The site on this PilZ domain-containing protein poses a problem of mixed chemistry. Leucines and a proline lie beside arginines and an aspartate, spread over strands and loops, so a binder has to cover nonpolar surface while accommodating the charges next to it. The binder here is a nanobody (VHH). All structures and binding effects below are computed, and none has been measured.

Target sequence: MTTTRPDEIRPDKATPTEPLAYPVPFLFDRSAPPRYRLRNASLETLTGIRFSLLGAGSMPVQAPITLGPGETAEIRIHGNDLARSTVLVVRWHRDNGDEYLWRASF

Starting nanobody: EVQLVESGGGLVQPGGSLTLSCAASGSTISTYAMAWYRQAPGKKRELVAGIFPDGRPTYMDSVKGRFTISRDNAKNSVYLQMNSLRAEDTAVYYCAALNLLGFEPDYWGQGTLVTVSS

Co-folded model of the target and the binder:
Amino acid sequence: MTTTRPDEIRPDKATPTEPLAYPVPFLFDRSAPPRYRLRNASLETLTGIRFSLLGAGSMPVQAPITLGPGETAEIRIHGNDLARSTVLVVRWHRDNGDEYLWRASF
Amino acid sequence: EVQLVESGGGLVQPGGSLTLSCAASGSTISTYAMAWYRQAPGKKRELVAGIFPDGRPTYMDSVKGRFTISRDNAKNSVYLQMNSLRAEDTAVYYCAALNLLGFEPDYWGQGTLVTVSS
Repeated sequence: MTTTRPDEIRPDKATPTEPLAYPVPFLFDRSAPPRYRLRNASLETLTGIRFSLLGAGSMPVQAPITLGPGETAEIRIHGNDLARSTVLVVRWHRDNGDEYLWRASF
Repeated sequence: EVQLVESGGGLVQPGGSLTLSCAASGSTISTYAMAWYRQAPGKKRELVAGIFPDGRPTYMDSVKGRFTISRDNAKNSVYLQMNSLRAEDTAVYYCAALNLLGFEPDYWGQGTLVTVSS
């Protein structure tokens, strides 16, 4: 469903010696619709990056991409009232091969 | 604006050690993620090691346990301690300041050559 918990909204309540969660590595620029930008704000190369929409709106089908540290992808997304009706789902792999998912609001 | 100058490169035998330094000027690096990249002839530039503003390091697999990145914000400098050097580590090493808080360009040094020769 829509509730994959976003790592960045969790309060600091974890056990002191254990990592709480892997923080979302992306910055999402919403300032120039229908053109959106996603920057890899981590120091890892992220691979297999794929986008989908949950809700209204449309975007072209894109092949999975790779972003090295600091690299930016542009995504074209069309729709009315995306902030109320739509979630961008971002999937990727870290260098260790583990797959992750982030549900980004508009 | 940030200007970055690398130093400490040179010729070293396999198994030897070098310390690379990256001195920053123009602005403090305290809010930047800093990184060392390398590029061997005919190969793509690759990330070797990075360090977040809070001091958390990352390393490519082939250098883990041999290389250590560190930063000294008071001296506006970043270091790469390279131990147990191998011929495969031969490359030009570049320091970079990554502005991970926005979409502004990154800053790069001019590079320092490391040659590991048996």

Residues are numbered sequentially along each chain, not by an antibody scheme. In the starting model, the binder's CDR3 gathers around target Arg39, with backbone hydrogen bonds from Asn99, Gly102 and Glu104 and a salt bridge from Asp106. In the same loop, Leu98 rests on target Pro69, Leu100 on Ala41, and Phe103 on Leu27, Asp29, Arg37, Arg39 and Thr72. Ala33 in CDR1 and Phe52 in CDR2 meet target Leu43. Each candidate alters the running best, which at first is this nanobody.

Swap Ala33 to Pro and Phe103 to Trp, and the nanobody ends up a weaker predicted binder. The model cannot place it reliably, so the former contacts with target Leu43 and the patch around Arg39 have no dependable counterpart. Proline may strain the backbone, or the larger indole may fit poorly, but the effects cannot be separated. Neither change is kept.

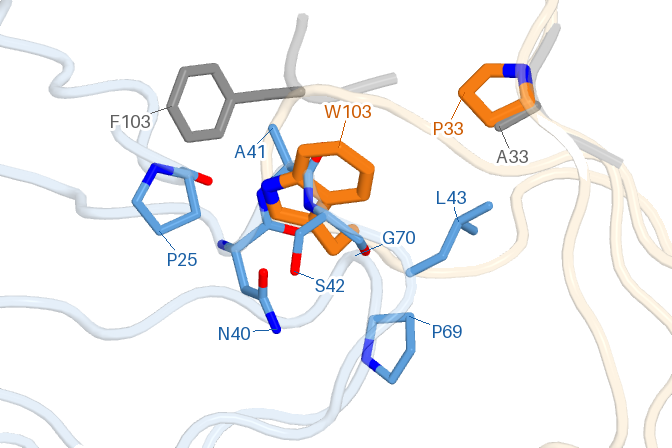
Phe103 to Trp and Ala33 to Pro are overlaid on the earlier pose near target Ala41, Leu43 and Pro69, with old side chains gray, new ones orange and target residues blue. Only one of the repeated predictions is pictured each time, with dashes for its possible hydrogen bonds; the text counts only contacts that most of the models share.

Ile51 to Leu with Phe103 to Asn is a predicted regression from the running best. Ile51 in CDR2 only grazes target Leu43, whereas Phe103 covers a broad surface, and the candidate's placement is uncertain. Trading the ring for a small polar amide seems the likelier cause, though it is not tested alone.

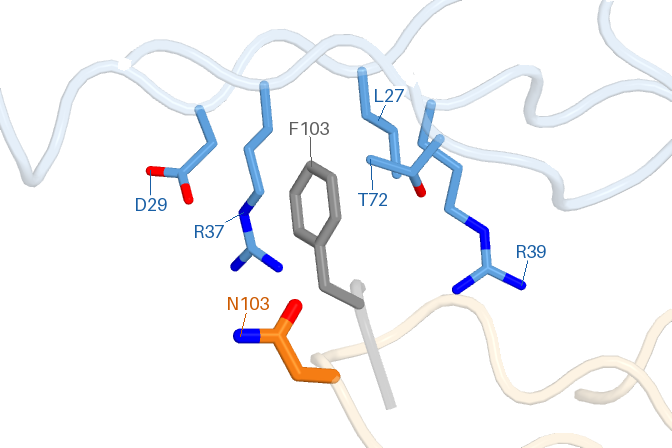
Phe103 to Asn is overlaid on the earlier pose among target Leu27, Asp29, Arg37, Arg39 and Thr72.

The Glu104 to Gly variant, modelled against the target, shows a gain in affinity. The backbone hydrogen bond to target Arg39 survives, as it needs no side chain at 104, and binder Leu100 now also reaches target Leu43. Glycine's small size and flexibility may let CDR3 settle more closely. This candidate becomes the running best.

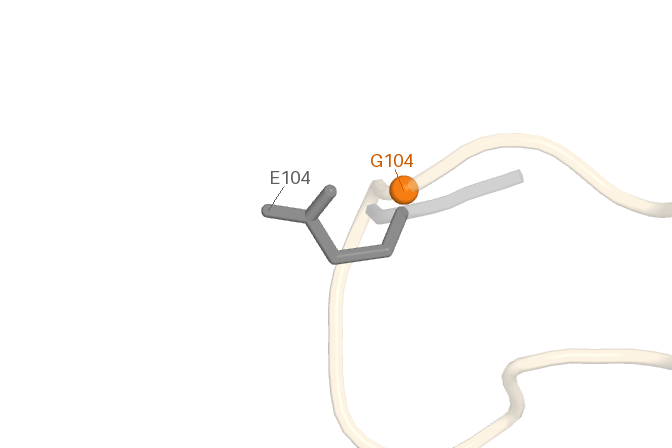
Glu104 to Gly is shown, with no target residue near enough to be drawn.

Computationally, the binder carrying Phe52 to Asn and Phe103 to Tyr binds far less favorably than the running best. One change removes the ring lying on target Leu43, and the other adds a hydroxyl to the ring spanning Leu27, Phe28 and their neighbors. Either could spoil nonpolar packing, but no trustworthy complex emerges to show how.

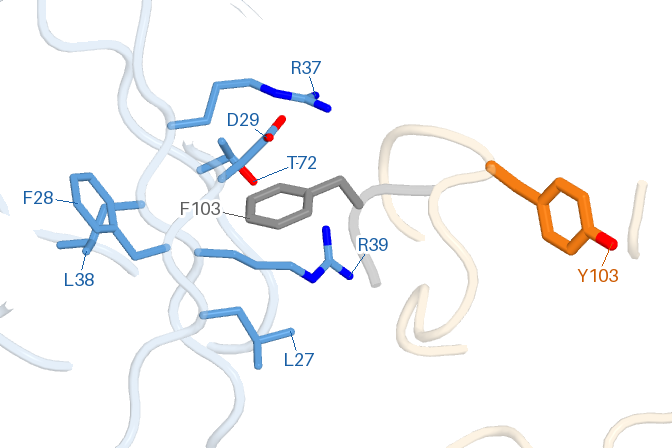
Phe103 to Tyr is overlaid on the earlier pose beside target Leu27, Phe28, Arg37 and Arg39.

Under Ala33 to Val and Leu101 to Met, the interface is expected to become much weaker. Beforehand, Ala33 sits against target Leu43 and Leu101 in CDR3 just brushes Leu27; afterward, the binding geometry is unresolved. Both changes preserve nonpolar character, which suggests a problem of shape, perhaps crowding by the branched valine.

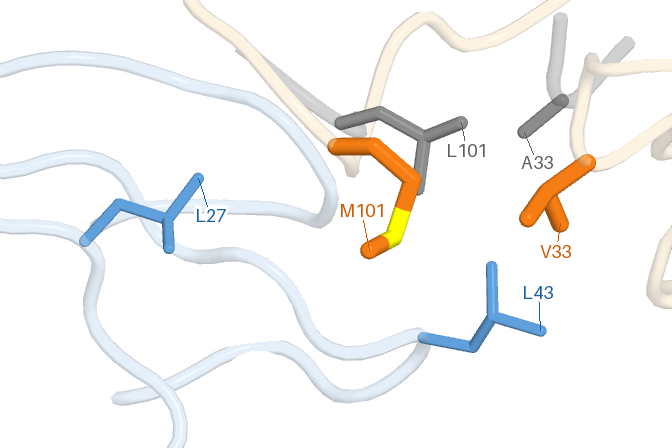
Ala33 to Val and Leu101 to Met appear with target Leu27 and Leu43.

The variant with Asn99 to Arg and Gly102 to Asn is predicted to engage the target far less strongly than the running best. Both original residues make backbone hydrogen bonds to target Arg39, and the altered loop finds no convincing seat. A positive charge near that arginine could be repelled, or either change could reshape the loop.

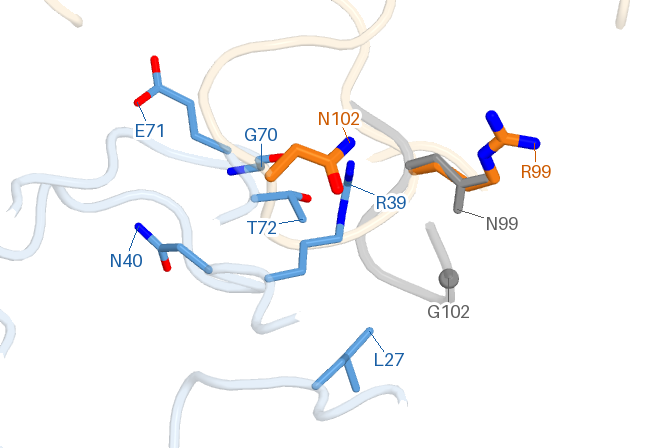
Asn99 to Arg and Gly102 to Asn are overlaid on the earlier pose near target Leu27, Arg39 and Asn40.

Swap Asn99 to Ile alone, and the nanobody ends up a much weaker binder in the prediction. Its position on the target becomes uncertain, along with the hydrogen bond to target Arg39. Although that bond uses the backbone, the side chain evidently matters. Asparagine may support a turn that branched, nonpolar isoleucine disfavors.

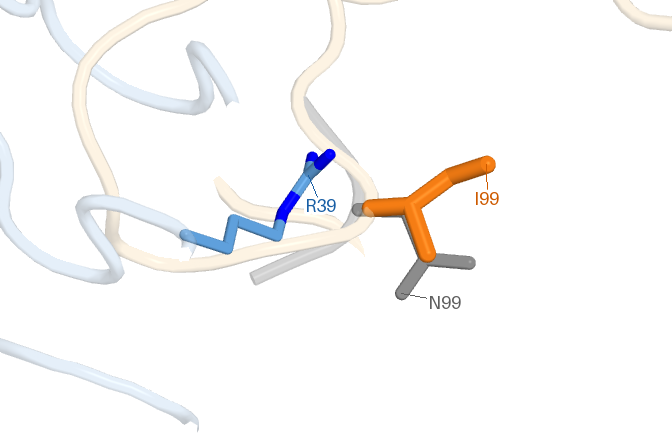
Asn99 to Ile is overlaid on the earlier pose next to target Arg39.

Phe52 to Leu with Asn99 to Tyr is a large computed regression from the running best. The original residues contact target Leu43 and Arg39 respectively, and their replacements cannot be located with confidence. The result fits a need for asparagine at 99, but losing the flat ring at 52 may also contribute.

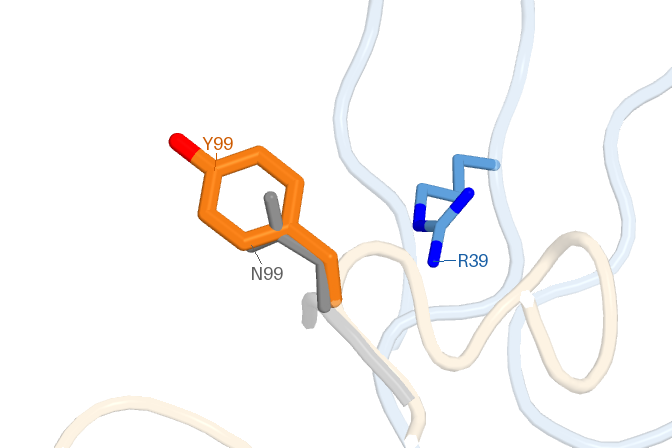
Asn99 to Tyr is overlaid on the earlier pose beside target Arg39.

The variant with Asp54 to Ser and Gly102 to Ser shows a gain in predicted affinity. Ser102 retains the backbone hydrogen bond to target Arg39, and binder Phe103 extends its packing to target Leu38. Position 54 in CDR2 has no lasting contact before or after. Serine at 102 may steady the loop, though removing the charge at 54 could also help. Both changes are carried forward.

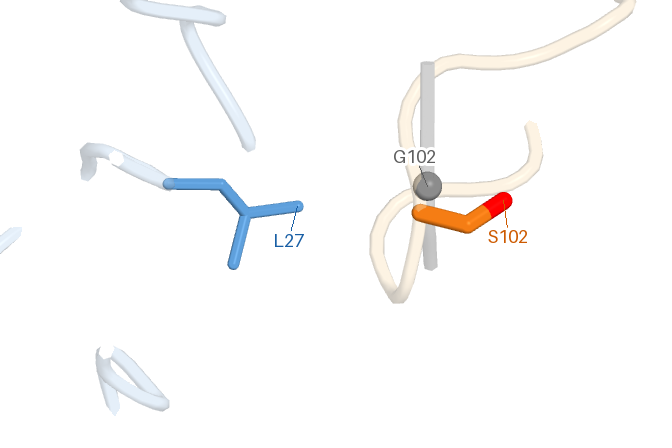
Gly102 to Ser appears with target Leu27.

Computationally, the binder carrying Leu98 to Phe and Gly104 to Tyr compares very unfavorably with the running best. Leu98 lies against target Pro69, while Gly104 by now only skims Arg39. The candidate has no well-defined bound arrangement, possibly because the added aromatic bulk keeps CDR3 from approaching the surface.

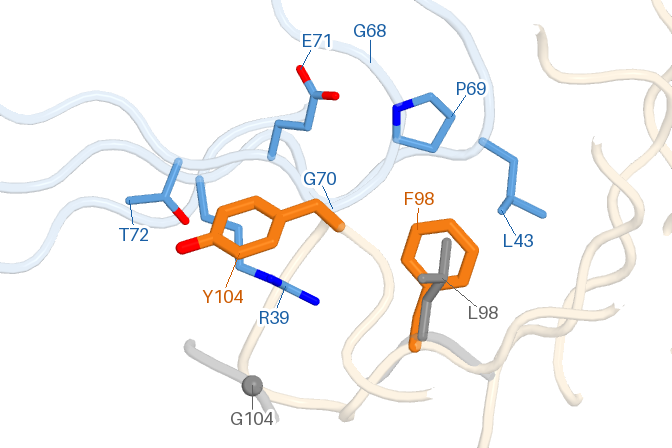
Leu98 to Phe and Gly104 to Tyr are overlaid on the earlier pose near target Arg39, Leu43 and Pro69.

Under Leu101 to Asn, the modelled interface becomes neither appreciably stronger nor weaker. Asparagine makes the same glancing contact with target Leu27 as leucine does. A side chain so little engaged probably contributes little, whether polar or nonpolar. The running best keeps Leu101.

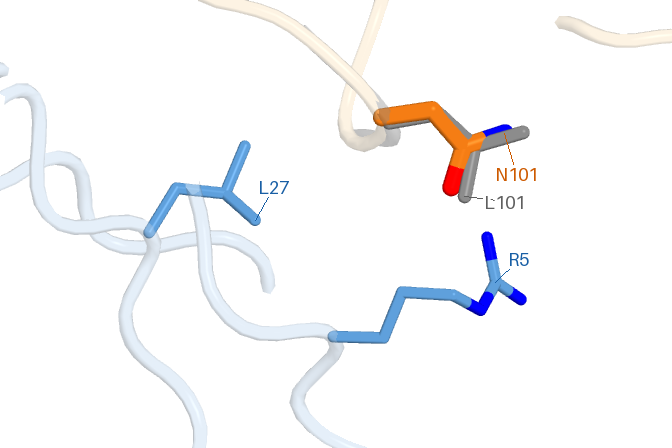
Leu101 to Asn appears with target Arg5 and Leu27.

The Gly104 to Val variant is predicted to engage the target much less strongly than the running best. Glycine has only marginal contact with target Arg39, yet with valine the model loses any reliable placement. This single change suggests that 104 needs either very little bulk or backbone angles that valine cannot easily adopt.

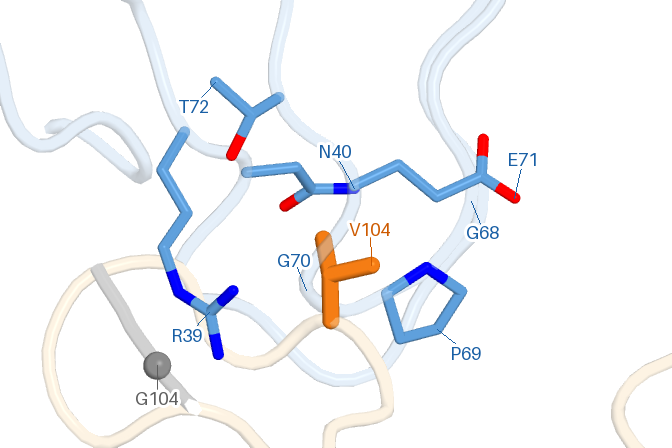
Gly104 to Val is overlaid on the earlier pose near target Arg39, Pro69, Gly70 and Thr72.

Swap Phe52 to Tyr and Gly104 to Glu, and the nanobody ends up a far weaker predicted binder. This adds a hydroxyl to the ring on target Leu43 and restores the starting glutamate near Arg39. No dependable new contacts can be read. The earlier preference for glycine casts suspicion on 104, but this pair alone cannot settle the matter.

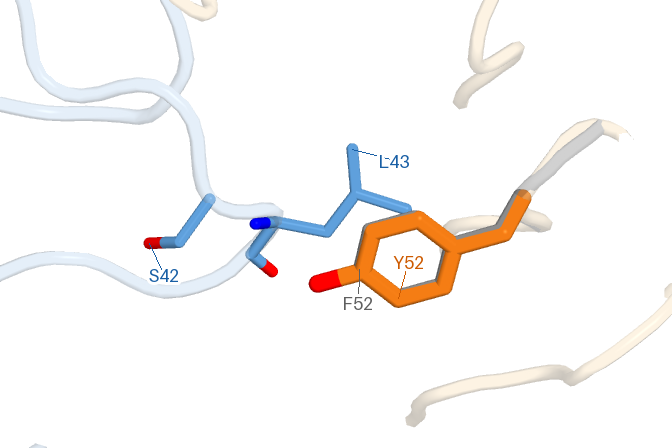
Phe52 to Tyr is overlaid on the earlier pose beside target Ser42 and Leu43.

Asn99 to Val with Phe103 to Leu is a steep predicted regression from the running best. The candidate docks in no definite way. Valine resembles the isoleucine already tried at 99 and may likewise disturb the backbone bond to target Arg39. Leucine is nonpolar but lacks the flat face that Phe103 spreads over the target's strands.

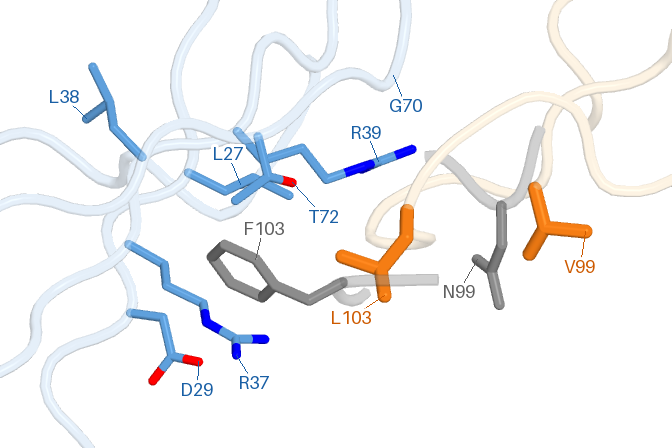
Asn99 to Val and Phe103 to Leu appear with target Leu27, Asp29, Arg37 and Arg39.

The Leu100 to Glu variant, modelled against the target, shows a large loss in affinity. Leu100 nestles against the target loop of Ala41, Ser42 and Leu43, whereas the glutamate version has no credible placement. A carboxylate there would probably have to shed water without a positive partner in that loop to repay the cost.

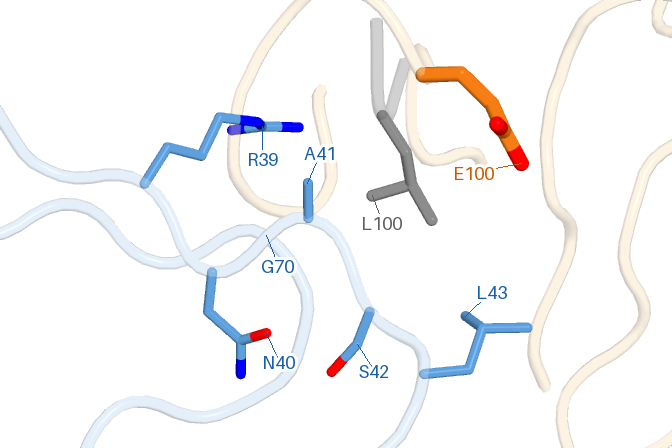
Leu100 to Glu is overlaid on the earlier pose by target Ala41, Ser42 and Leu43.

Computationally, the binder carrying Phe52 to Tyr alone binds more favorably than the running best. The ring still lies on target Leu43, and the residue adds a hydrogen bond to that leucine's backbone, presumably through its hydroxyl. The change is kept. The earlier Tyr52 candidate differs from this one only by Glu104, which ties its loss to the glutamate.

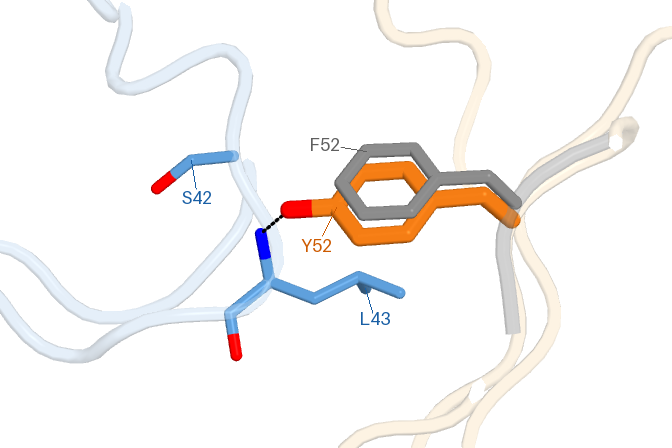
Phe52 to Tyr appears with target Ser42 and Leu43.

Under Ala33 to Ile and Ser102 to Pro, the interface is expected to become far weaker. Ile33 still meets target Leu43, but position 102 gives up its hydrogen bond to Arg39 and touches Thr3 instead. The nanobody shifts: its Thr58 reaches target Leu43, while Leu100 leaves target Ser42 and Phe103 leaves Leu27 and Phe28. Proline's constrained backbone, the extra bulk at 33, or both could drive the movement.

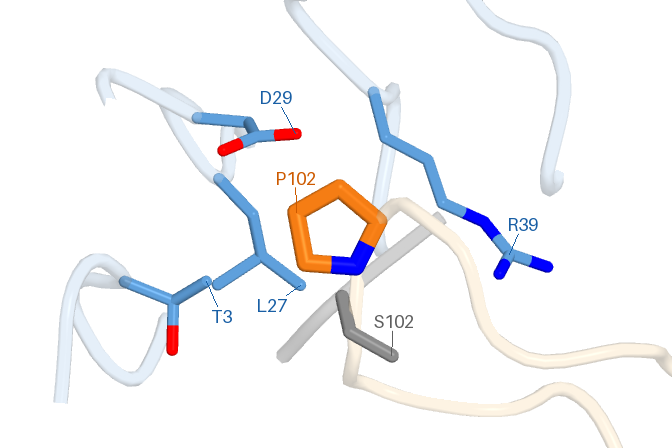
Ser102 to Pro is shown with the old binder overlaid on the new pose, near target Thr3, Leu27, Asp29 and Arg39.

The Phe103 to Arg variant is predicted to engage the target far less strongly than the running best. Phenylalanine's packing, which by now includes target Met1 and Thr3, gives way to a salt bridge with Asp29. Binder Thr58 gains a hydrogen bond to the backbone of target Leu43, and binder Leu98 loses Pro69. The new polar bonds apparently cannot replace the packing, and target Arg37 and Arg39 may repel the added charge.

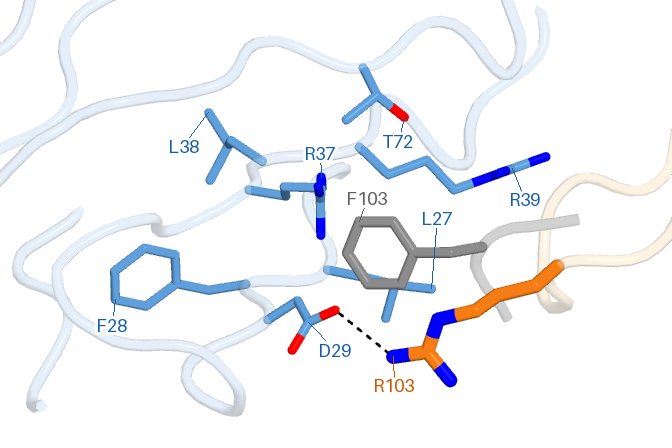
Phe103 to Arg appears among target Leu27, Asp29, Arg37, Arg39 and Thr72.

The best design overall combines Phe52 to Tyr, Asp54 to Ser, Gly102 to Ser and Glu104 to Gly. It is predicted to bind far better than the starting nanobody, and its interface is modelled with confidence.

Final sequence: EVQLVESGGGLVQPGGSLTLSCAASGSTISTYAMAWYRQAPGKKRELVAGIYPSGRPTYMDSVKGRFTISRDNAKNSVYLQMNSLRAEDTAVYYCAALNLLSFGPDYWGQGTLVTVSS

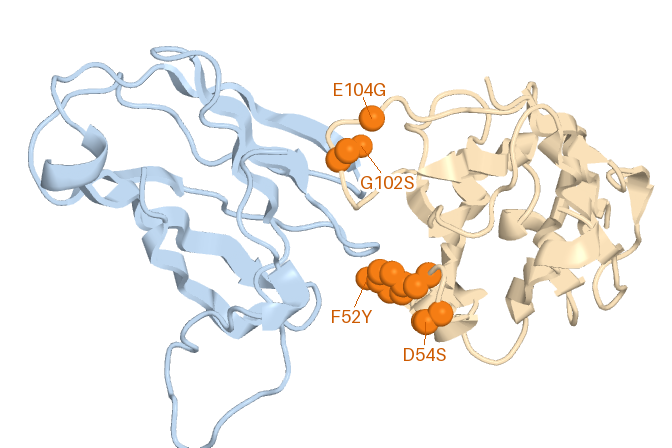
The whole final complex shows the target in pale blue and the binder in pale orange, with side chains that differ from the start as orange spheres.

The predictions favor a binder that meets target Arg39 with polar bonds and surrounds it with fitted nonpolar packing. Binder Asn99 and Ser102 supply backbone hydrogen bonds to that arginine, and Asp106 supplies the opposite charge. Phe103 covers the neighboring strands, and every candidate replacing it fares worse, although only arginine is tested alone. At the target's Ala41 to Leu43 loop, the models favor nonpolar Leu100 and a tyrosine at 52, which both packs and hydrogen-bonds. Binder Leu98 and framework Leu47 cover target Pro69.

The predictions also favor glycine at 104 and asparagine at 99, probably for the loop shape they allow, while 101 accepts either leucine or asparagine. Small alanine at 33, leucine at 98 and the serines at 54 and 102 are sensible to retain, though the evidence comes only from paired changes. The models argue against bulk at 104, branched nonpolar residues at 99, a negative charge at 100, and trading the broad contact of Phe103 for a salt bridge.